# Sequence changes in a minibinder against FlgN

The target is the flagellar biosynthesis protein FlgN from Gammaproteobacteria.

Target sequence: MSAQLLKQFISSLQQDVQRLDQLNQLLEHQYELMSQRDGEQLQQLNQQSLQLMTALELSHNERDVVLQQFGLQNNRDGMRQLVSRLPAPVQHGTRQLLQELTLKARLCHAQNEKSGKLLASQRQLMQKLTGMHSRTSYPAMPL

Starting binder sequence: SIIAILAAQLILVALFQRRIVSYDLDPDDPDEDERELAREMGKTAARGIRLLRDAIEEERRRRQ

Structure prediction before any mutation:
Amino acid sequence: MSAQLLKQFISSLQQDVQRLDQLNQLLEHQYELMSQRDGEQLQQLNQQSLQLMTALELSHNERDVVLQQFGLQNNRDGMRQLVSRLPAPVQHGTRQLLQELTLKARLCHAQNEKSGKLLASQRQLMQKLTGMHSRTSYPAMPL
Amino acid sequence: SIIAILAAQLILVALFQRRIVSYDLDPDDPDEDERELAREMGKTAARGIRLLRDAIEEERRRRQ
């Protein structure tokens, strides 16, 4: 039982590294499509990214359950203790997987932030173009 | 709407990143890393909420 849970835990880390690579590629493609304002392809890619994020969230929740089944806290200290209980041959590789997850999650966040800033900038431009009509309206008066 | 979906994605990626980074076993400064992540998540959530709110209001006006 415990050996199967630990194998599942490690396998989930390996899968999530691959999912984050796929997510980063999707986020980069979404950014390119946002620059071109291609709404139909954006919607298709967004559905794929949401599927990847759902799988990533489920995988993370399953790892939290593993920590709980070993009586460990769902925090850095609990994770450190779980890794220390792994067979010695796999401890280093597991630490590397966690570091790789961190790196790739930060990359996805940075790419998604670029897209969020682009989206906000595009909306601000559209507001300025339509706001040319509102320049004939009276300014709001202080109460 | 495309804007609402992208705003949700922005928030979900930020939340997921925070969950992953909280399990980094060898942070340079774990307390500062946690504070930095909370600040970044706050900025991302605020941006996402603003975009989502504006998209919902725009859609309501179009239906009236």

All structures and binding effects described here are computed predictions, not measurements.

## Trial 1: A14V

Binder Ala14, in helix 1, grazes target His109. A14V is predicted to be roughly neutral, so the starting design remains the parent sequence, the best so far. Valine also only brushes His109, suggesting a peripheral position.

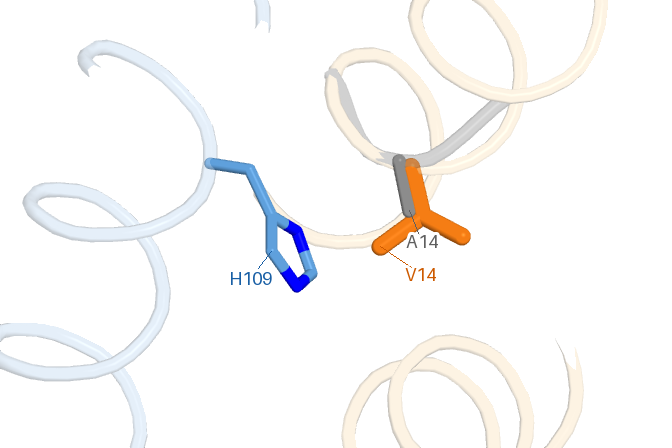
A14V beside target His109, with the old side chain in gray, the new one in orange and target residues in blue. Dashes in these pictures mark polar contacts in a single prediction; the text counts only contacts that most of the models share.

## Trial 2: Q9D/A14Q/I20W/E40L

Binder Gln9 hydrogen-bonds to target Gln30, Ser49 and Asn112, and Ile20 rests against target Leu101 and Ala105. Ala14 and Glu40 (helix 2) skim target His109. Predicted binding falls far behind that of the parent sequence. No reliable complex emerges; a buried aspartate or an oversized tryptophan could be responsible, but neither is isolated.

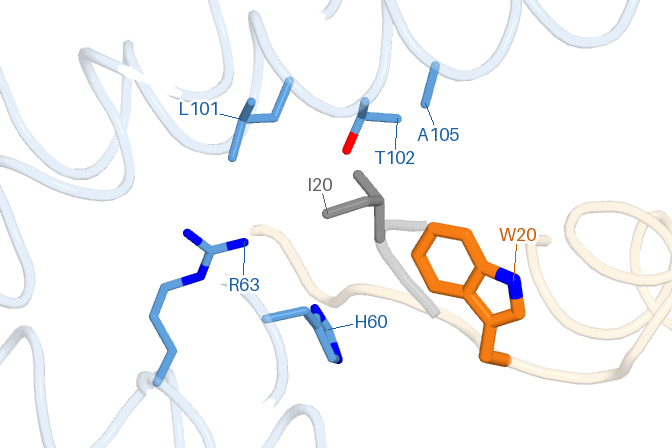
I20W overlaid on the parent pose, near target Leu101, Thr102 and Ala105.

## Trial 3: L25A

Leu25, in the binder's loop, contacts target Met79, Arg80, Val83 and Leu98. With L25A, predicted association is disfavored relative to the parent sequence. The variant cannot be placed with confidence, plausibly because alanine underfills this largely hydrophobic pocket.

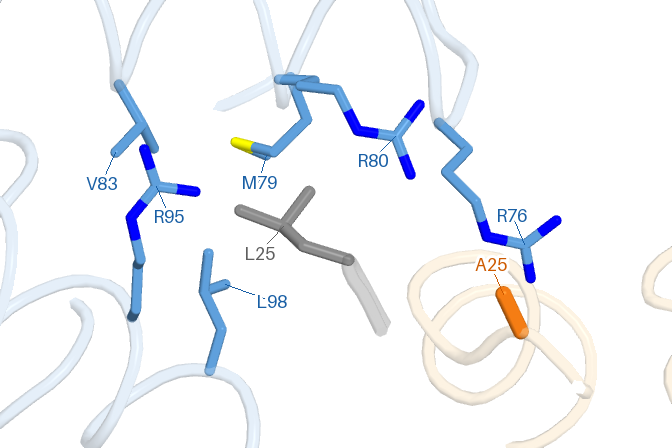
L25A overlaid on the parent pose, among target Met79, Arg80, Val83 and Leu98.

## Trial 4: I2S

Binder Ile2, at the start of helix 1, lies against target Leu42 and Gln43. I2S gives a predicted weaker binder. Its placement is uncertain, but a small polar serine probably forfeits nonpolar contact at this end.

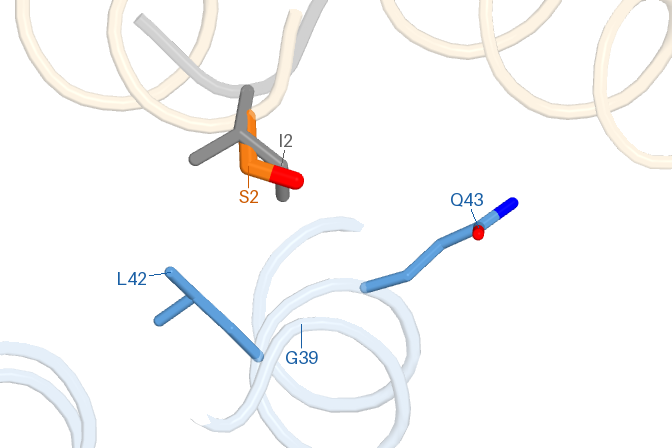
I2S near target Gly39, Leu42 and Gln43.

## Trial 5: S22Y

Binder Ser22, near the end of helix 1, makes only glancing contact with target Arg76. Predicted binding by the variant surpasses that of the parent sequence, and S22Y is carried forward. Tyrosine hydrogen-bonds to target Asp64 and lies against Leu67, Asn74, Asn75, Arg76 and Met79. In this background, reaching surface that serine cannot apparently outweighs the loss of binder Arg19's bonds to target Asn61 and Asp64.

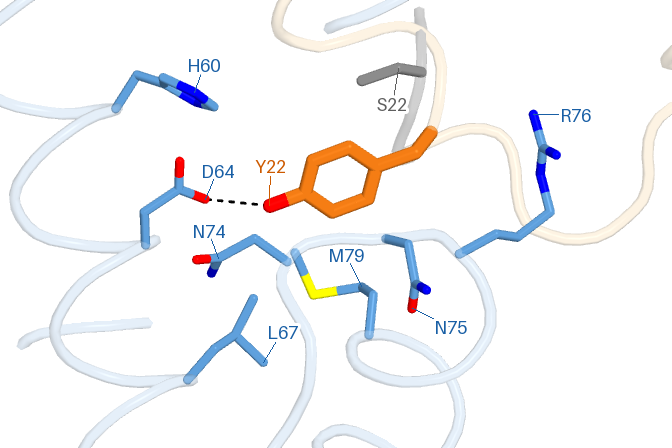
S22Y with target Asp64, Leu67, Asn74, Asn75, Arg76 and Met79.

## Trial 6: Q9A

Binder Gln9 touches target Leu27 and hydrogen-bonds to Gln30, Ser49 and Asn112. For the binder carrying Q9A, modelled association is less favorable than for the parent sequence. Alanine keeps only a backbone hydrogen bond to target Asn112, suggesting that this pose benefits from an amide that both donates and accepts hydrogen bonds.

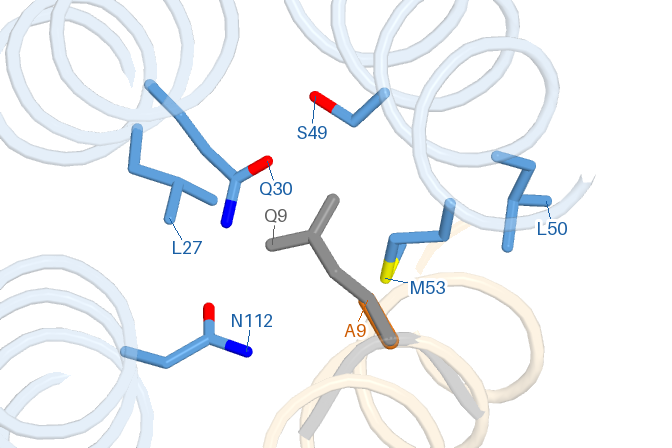
Q9A with target Leu27, Gln30, Ser49 and Asn112.

## Trial 7: I5M/L10Y/Q17R/E40Y

Binder Ile5 contacts target Asn46 and Leu50, Leu10 meets target Asn112 and Gly116, and Gln17 meets target Ala105 and His109, the latter also grazed by binder Glu40. The prediction is a much weaker binder. The pose shifts: Met5 moves to target Arg37, Gly39 and Leu42, Tyr10 skims target Leu119, Arg17 pairs with target Glu113, and Tyr40 has no lasting partner. Added bulk may unseat helix 1, though no single change can be blamed.

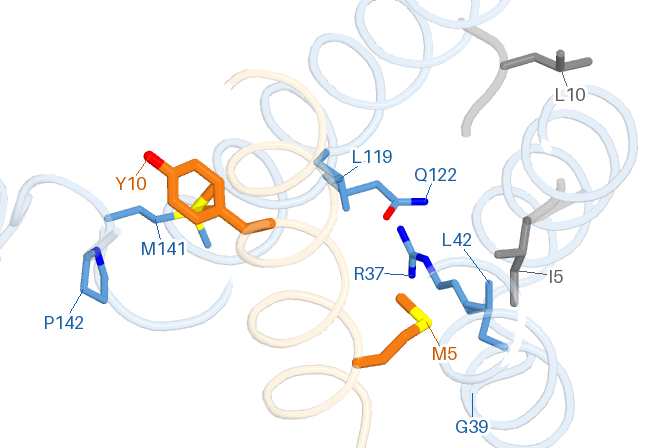
I5M/L10Y near target Arg37, Leu42 and Leu119, with the parent binder overlaid on the new pose.

## Trial 8: A8S/R19G/Y22G/R47I

Binder Ala8 has no stable contact, Arg19 and Arg47 form salt bridges with target Glu57 and Glu113, respectively, and Tyr22 covers the patch around target Leu67. Predicted binding trails that of the parent sequence. Gly22 merely brushes target Asn75 and Arg76, and the other new residues make no persistent contact. Lost interactions and two helix-weakening glycines are plausible causes.

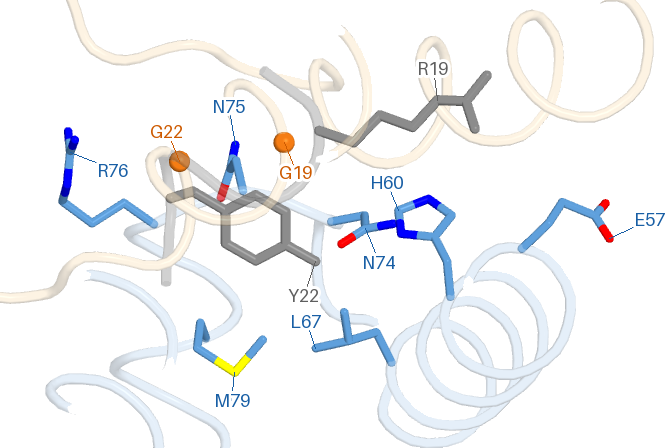
R19G/Y22G with target Glu57, His60, Leu67 and Arg76.

## Trial 9: E58D

Binder Glu58, in helix 2, forms a salt bridge with target Arg123. With E58D, predicted association is on par with the parent sequence, which is retained. Aspartate preserves the bridge, so charge seems to matter more than length for this pairing.

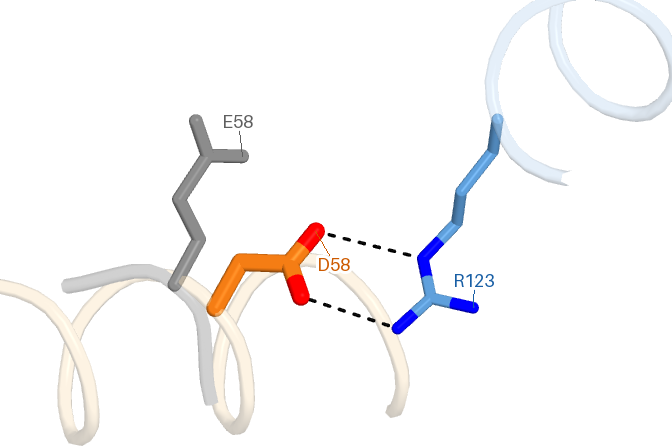
E58D beside target Arg123.

## Trial 10: Q9G

Binder Gln9 bonds to the polar cluster of target Gln30, Ser49 and Asn112. Q9G is expected to weaken binding. Glycine scarcely reaches Asn112, and binder Phe16 and Ile20 lose some packing. As with alanine, the missing amide is a likely cause.

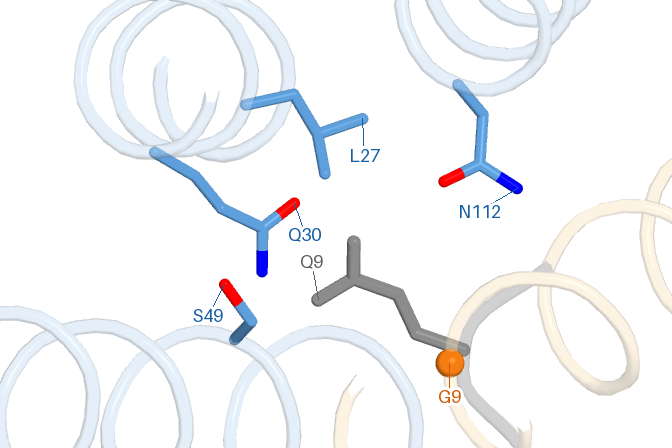
Q9G with target Leu27, Gln30, Ser49 and Asn112.

## Trial 11: L25Y

Binder Leu25 nestles against target Met79, Arg80 and Leu98, with a backbone hydrogen bond to Arg80. Computed binding by the variant lags far behind that of the parent sequence. No dependable pose is found. Since alanine also fares poorly, the pocket appears to prefer a medium-sized aliphatic side chain.

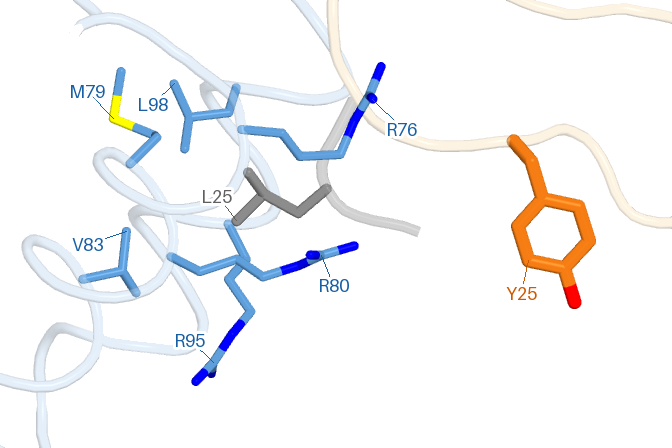
L25Y overlaid on the parent pose, among target Met79, Arg80, Val83 and Leu98.

## Trial 12: Y23D

Binder Tyr23 hydrogen-bonds to target His60 and Arg63 and sits against Met79, Leu98 and Leu101. For the binder carrying Y23D, predicted association is strongly disfavored relative to the parent sequence. The pose is unresolved, but a short, charged side chain probably suits this hydrophobic surface poorly.

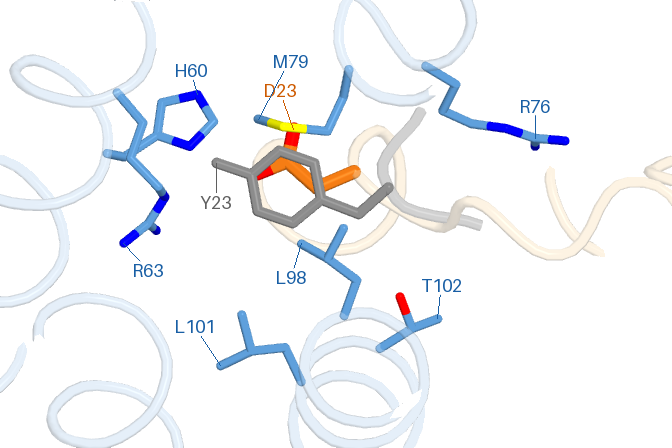
Y23D with target His60, Arg63, Met79, Leu98 and Leu101.

## Trial 13: I20L/Y22F/Y23M/R47P

Binder Ile20 contacts target His60, Leu101, Thr102 and Ala105. Tyr22 bonds to target Asp64, Tyr23 to target His60 and Arg63, and Arg47 to target Glu113. The combination is predicted to be about neutral and is not kept.

In a shifted pose, Leu20 still meets target Leu101 and Ala105, and Met23 contacts target Arg63, Met79 and Leu98. Phe22 only grazes target Arg76, and Pro47 is disengaged. Preserved hydrophobic character and new packing elsewhere against target Met53 may offset the lost bonds.

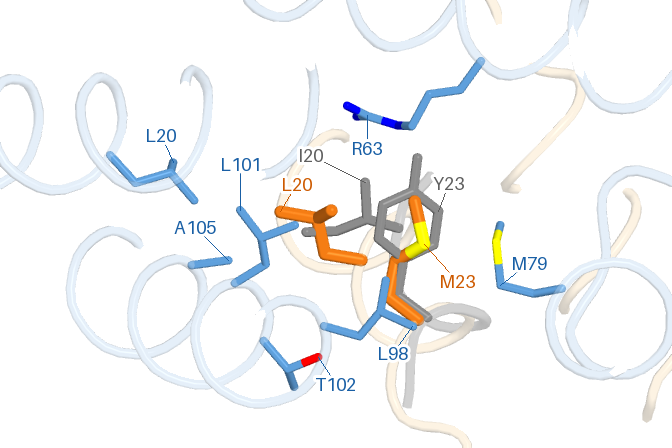
I20L/Y23M with target Arg63, Met79, Leu98, Leu101 and Ala105.

## Trial 14: G48Y

Binder Gly48, in helix 2, has no sustained contact with the target. Predicted binding by the variant far surpasses that of the parent sequence, and G48Y is carried forward. Tyrosine lies against target Asn112 and Gly116, hydrogen-bonding to both backbones and to the Asn112 side chain. Because Gly116 lacks a side chain, the ring can probably approach closely. The pose also shifts, bringing binder Ile11 and Leu12 onto target Met53 while binder Gln9 releases target Ser49.

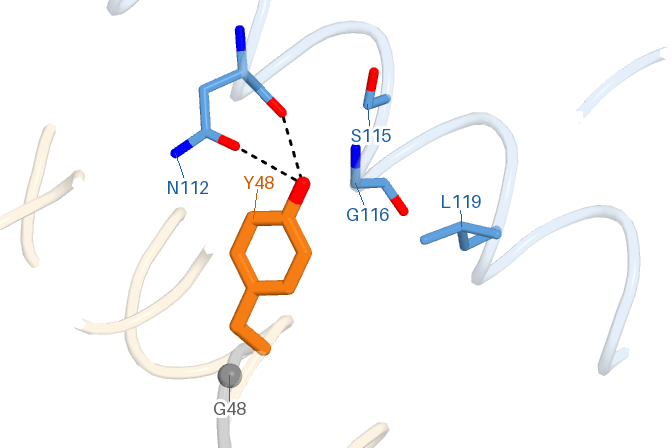
G48Y with target Asn112, Ser115, Gly116 and Leu119.

## Trial 15: V13K/I20D/Y22I/Y23K

Binder Val13 skims target Asn112, Ile20 contacts target Ala105 and Arg106, and Tyr22 and Tyr23 both meet target His60 and Met79, among others. Modelled association is far less favorable than for the parent sequence. No trustworthy pose results. Charges at the largely nonpolar sites of residues 20 and 23 are a plausible cause, although the changes cannot be separated.

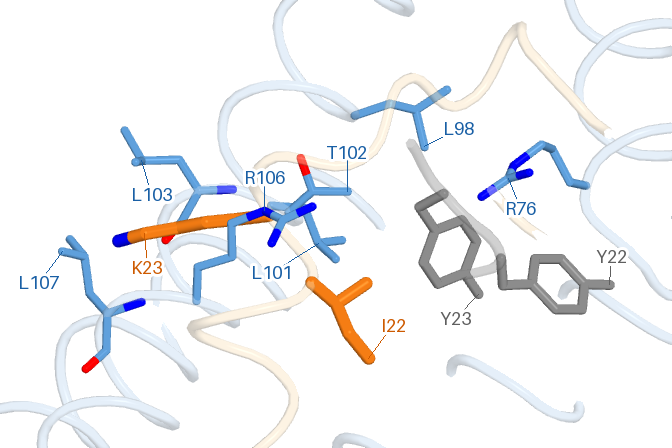
Y22I/Y23K overlaid on the parent pose, near target Arg76, Leu98, Leu101 and Arg106.

## Trial 16: A8S/I11R/E36R/R47I

Binder Ala8 lightly touches target Asn46, Leu50 and Met53, and Ile11 rests on that methionine. In helix 2, Glu36 has no stable partner, and Arg47 contacts target Gly116, Lys117 and Ala120. The prediction is a better binder, and all four changes are carried forward.

Ser8 hydrogen-bonds to target Asn46, while Arg11 keeps the packing against target Met53 and adds a salt bridge to Glu57. Ile47 contacts target Gly116, and Arg36 remains unengaged. The new polar pairings may explain the gain, but neither is tested alone.

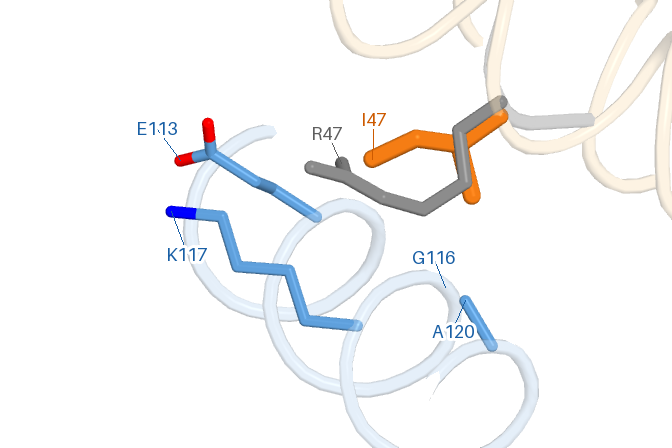
R47I with target Glu113, Gly116, Lys117 and Ala120.

## Trial 17: Y22D

Binder Tyr22 hydrogen-bonds to target Asp64 and contacts His60, Leu67, Asn74, Asn75 and Met79. Predicted binding by the variant resembles that of the parent sequence, so tyrosine stays. Aspartate hydrogen-bonds to target His60 but sits near the like-charged Asp64, while binder Arg18 gains a bond to target Asn61. These bonds may compensate, though the contacts do not fully explain why losing the ring costs so little.

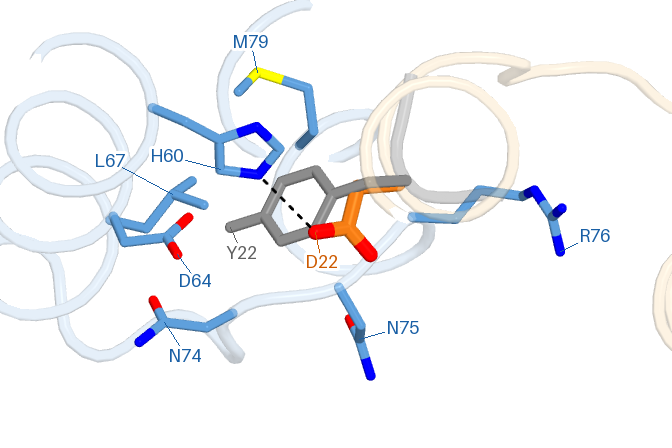
Y22D with target His60, Asp64, Leu67 and Met79.

## Final design: A8S/I11R/S22Y/E36R/R47I/G48Y

The best design is that of trial 16, which is predicted to bind far better than the starting design, with a confidently modelled interface.

Final binder sequence: SIIAILASQLRLVALFQRRIVYYDLDPDDPDEDERRLAREMGKTAAIYIRLLRDAIEEERRRRQ

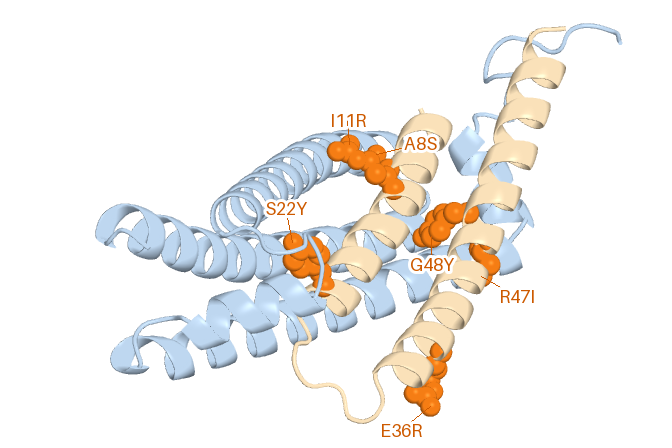
The final complex, with the target in pale blue, the binder in pale orange and side chains that differ from the start as orange spheres.

The predictions favor hydrophobic anchors where binder helix 1 meets the loop: an aliphatic residue at 20 against target Ala105, and Tyr23 and Leu25 against target Met79 and Leu98. Leu20 and Met23 are tolerated in one combination. On helix 2, they strongly favor Tyr48, which packs and hydrogen-bonds at target Asn112 and Gly116. Binder Tyr22 helps when introduced but is replaceable in later backgrounds.

Along helix 1, the predictions favor matched polar groups. Binder Gln9 outperforms alanine and glycine in the earlier pose, although only its backbone bond persists in the final one. Ser8 and Arg11, facing target Asn46 and Glu57, belong to a favorable combination. The predictions argue against shrinking Leu25 or making it tyrosine, placing charge at 23, and replacing Ile2 with serine. Less directly, the combined changes caution against charge at 20 and against adding several glycines or bulky residues to the binding face of helix 1.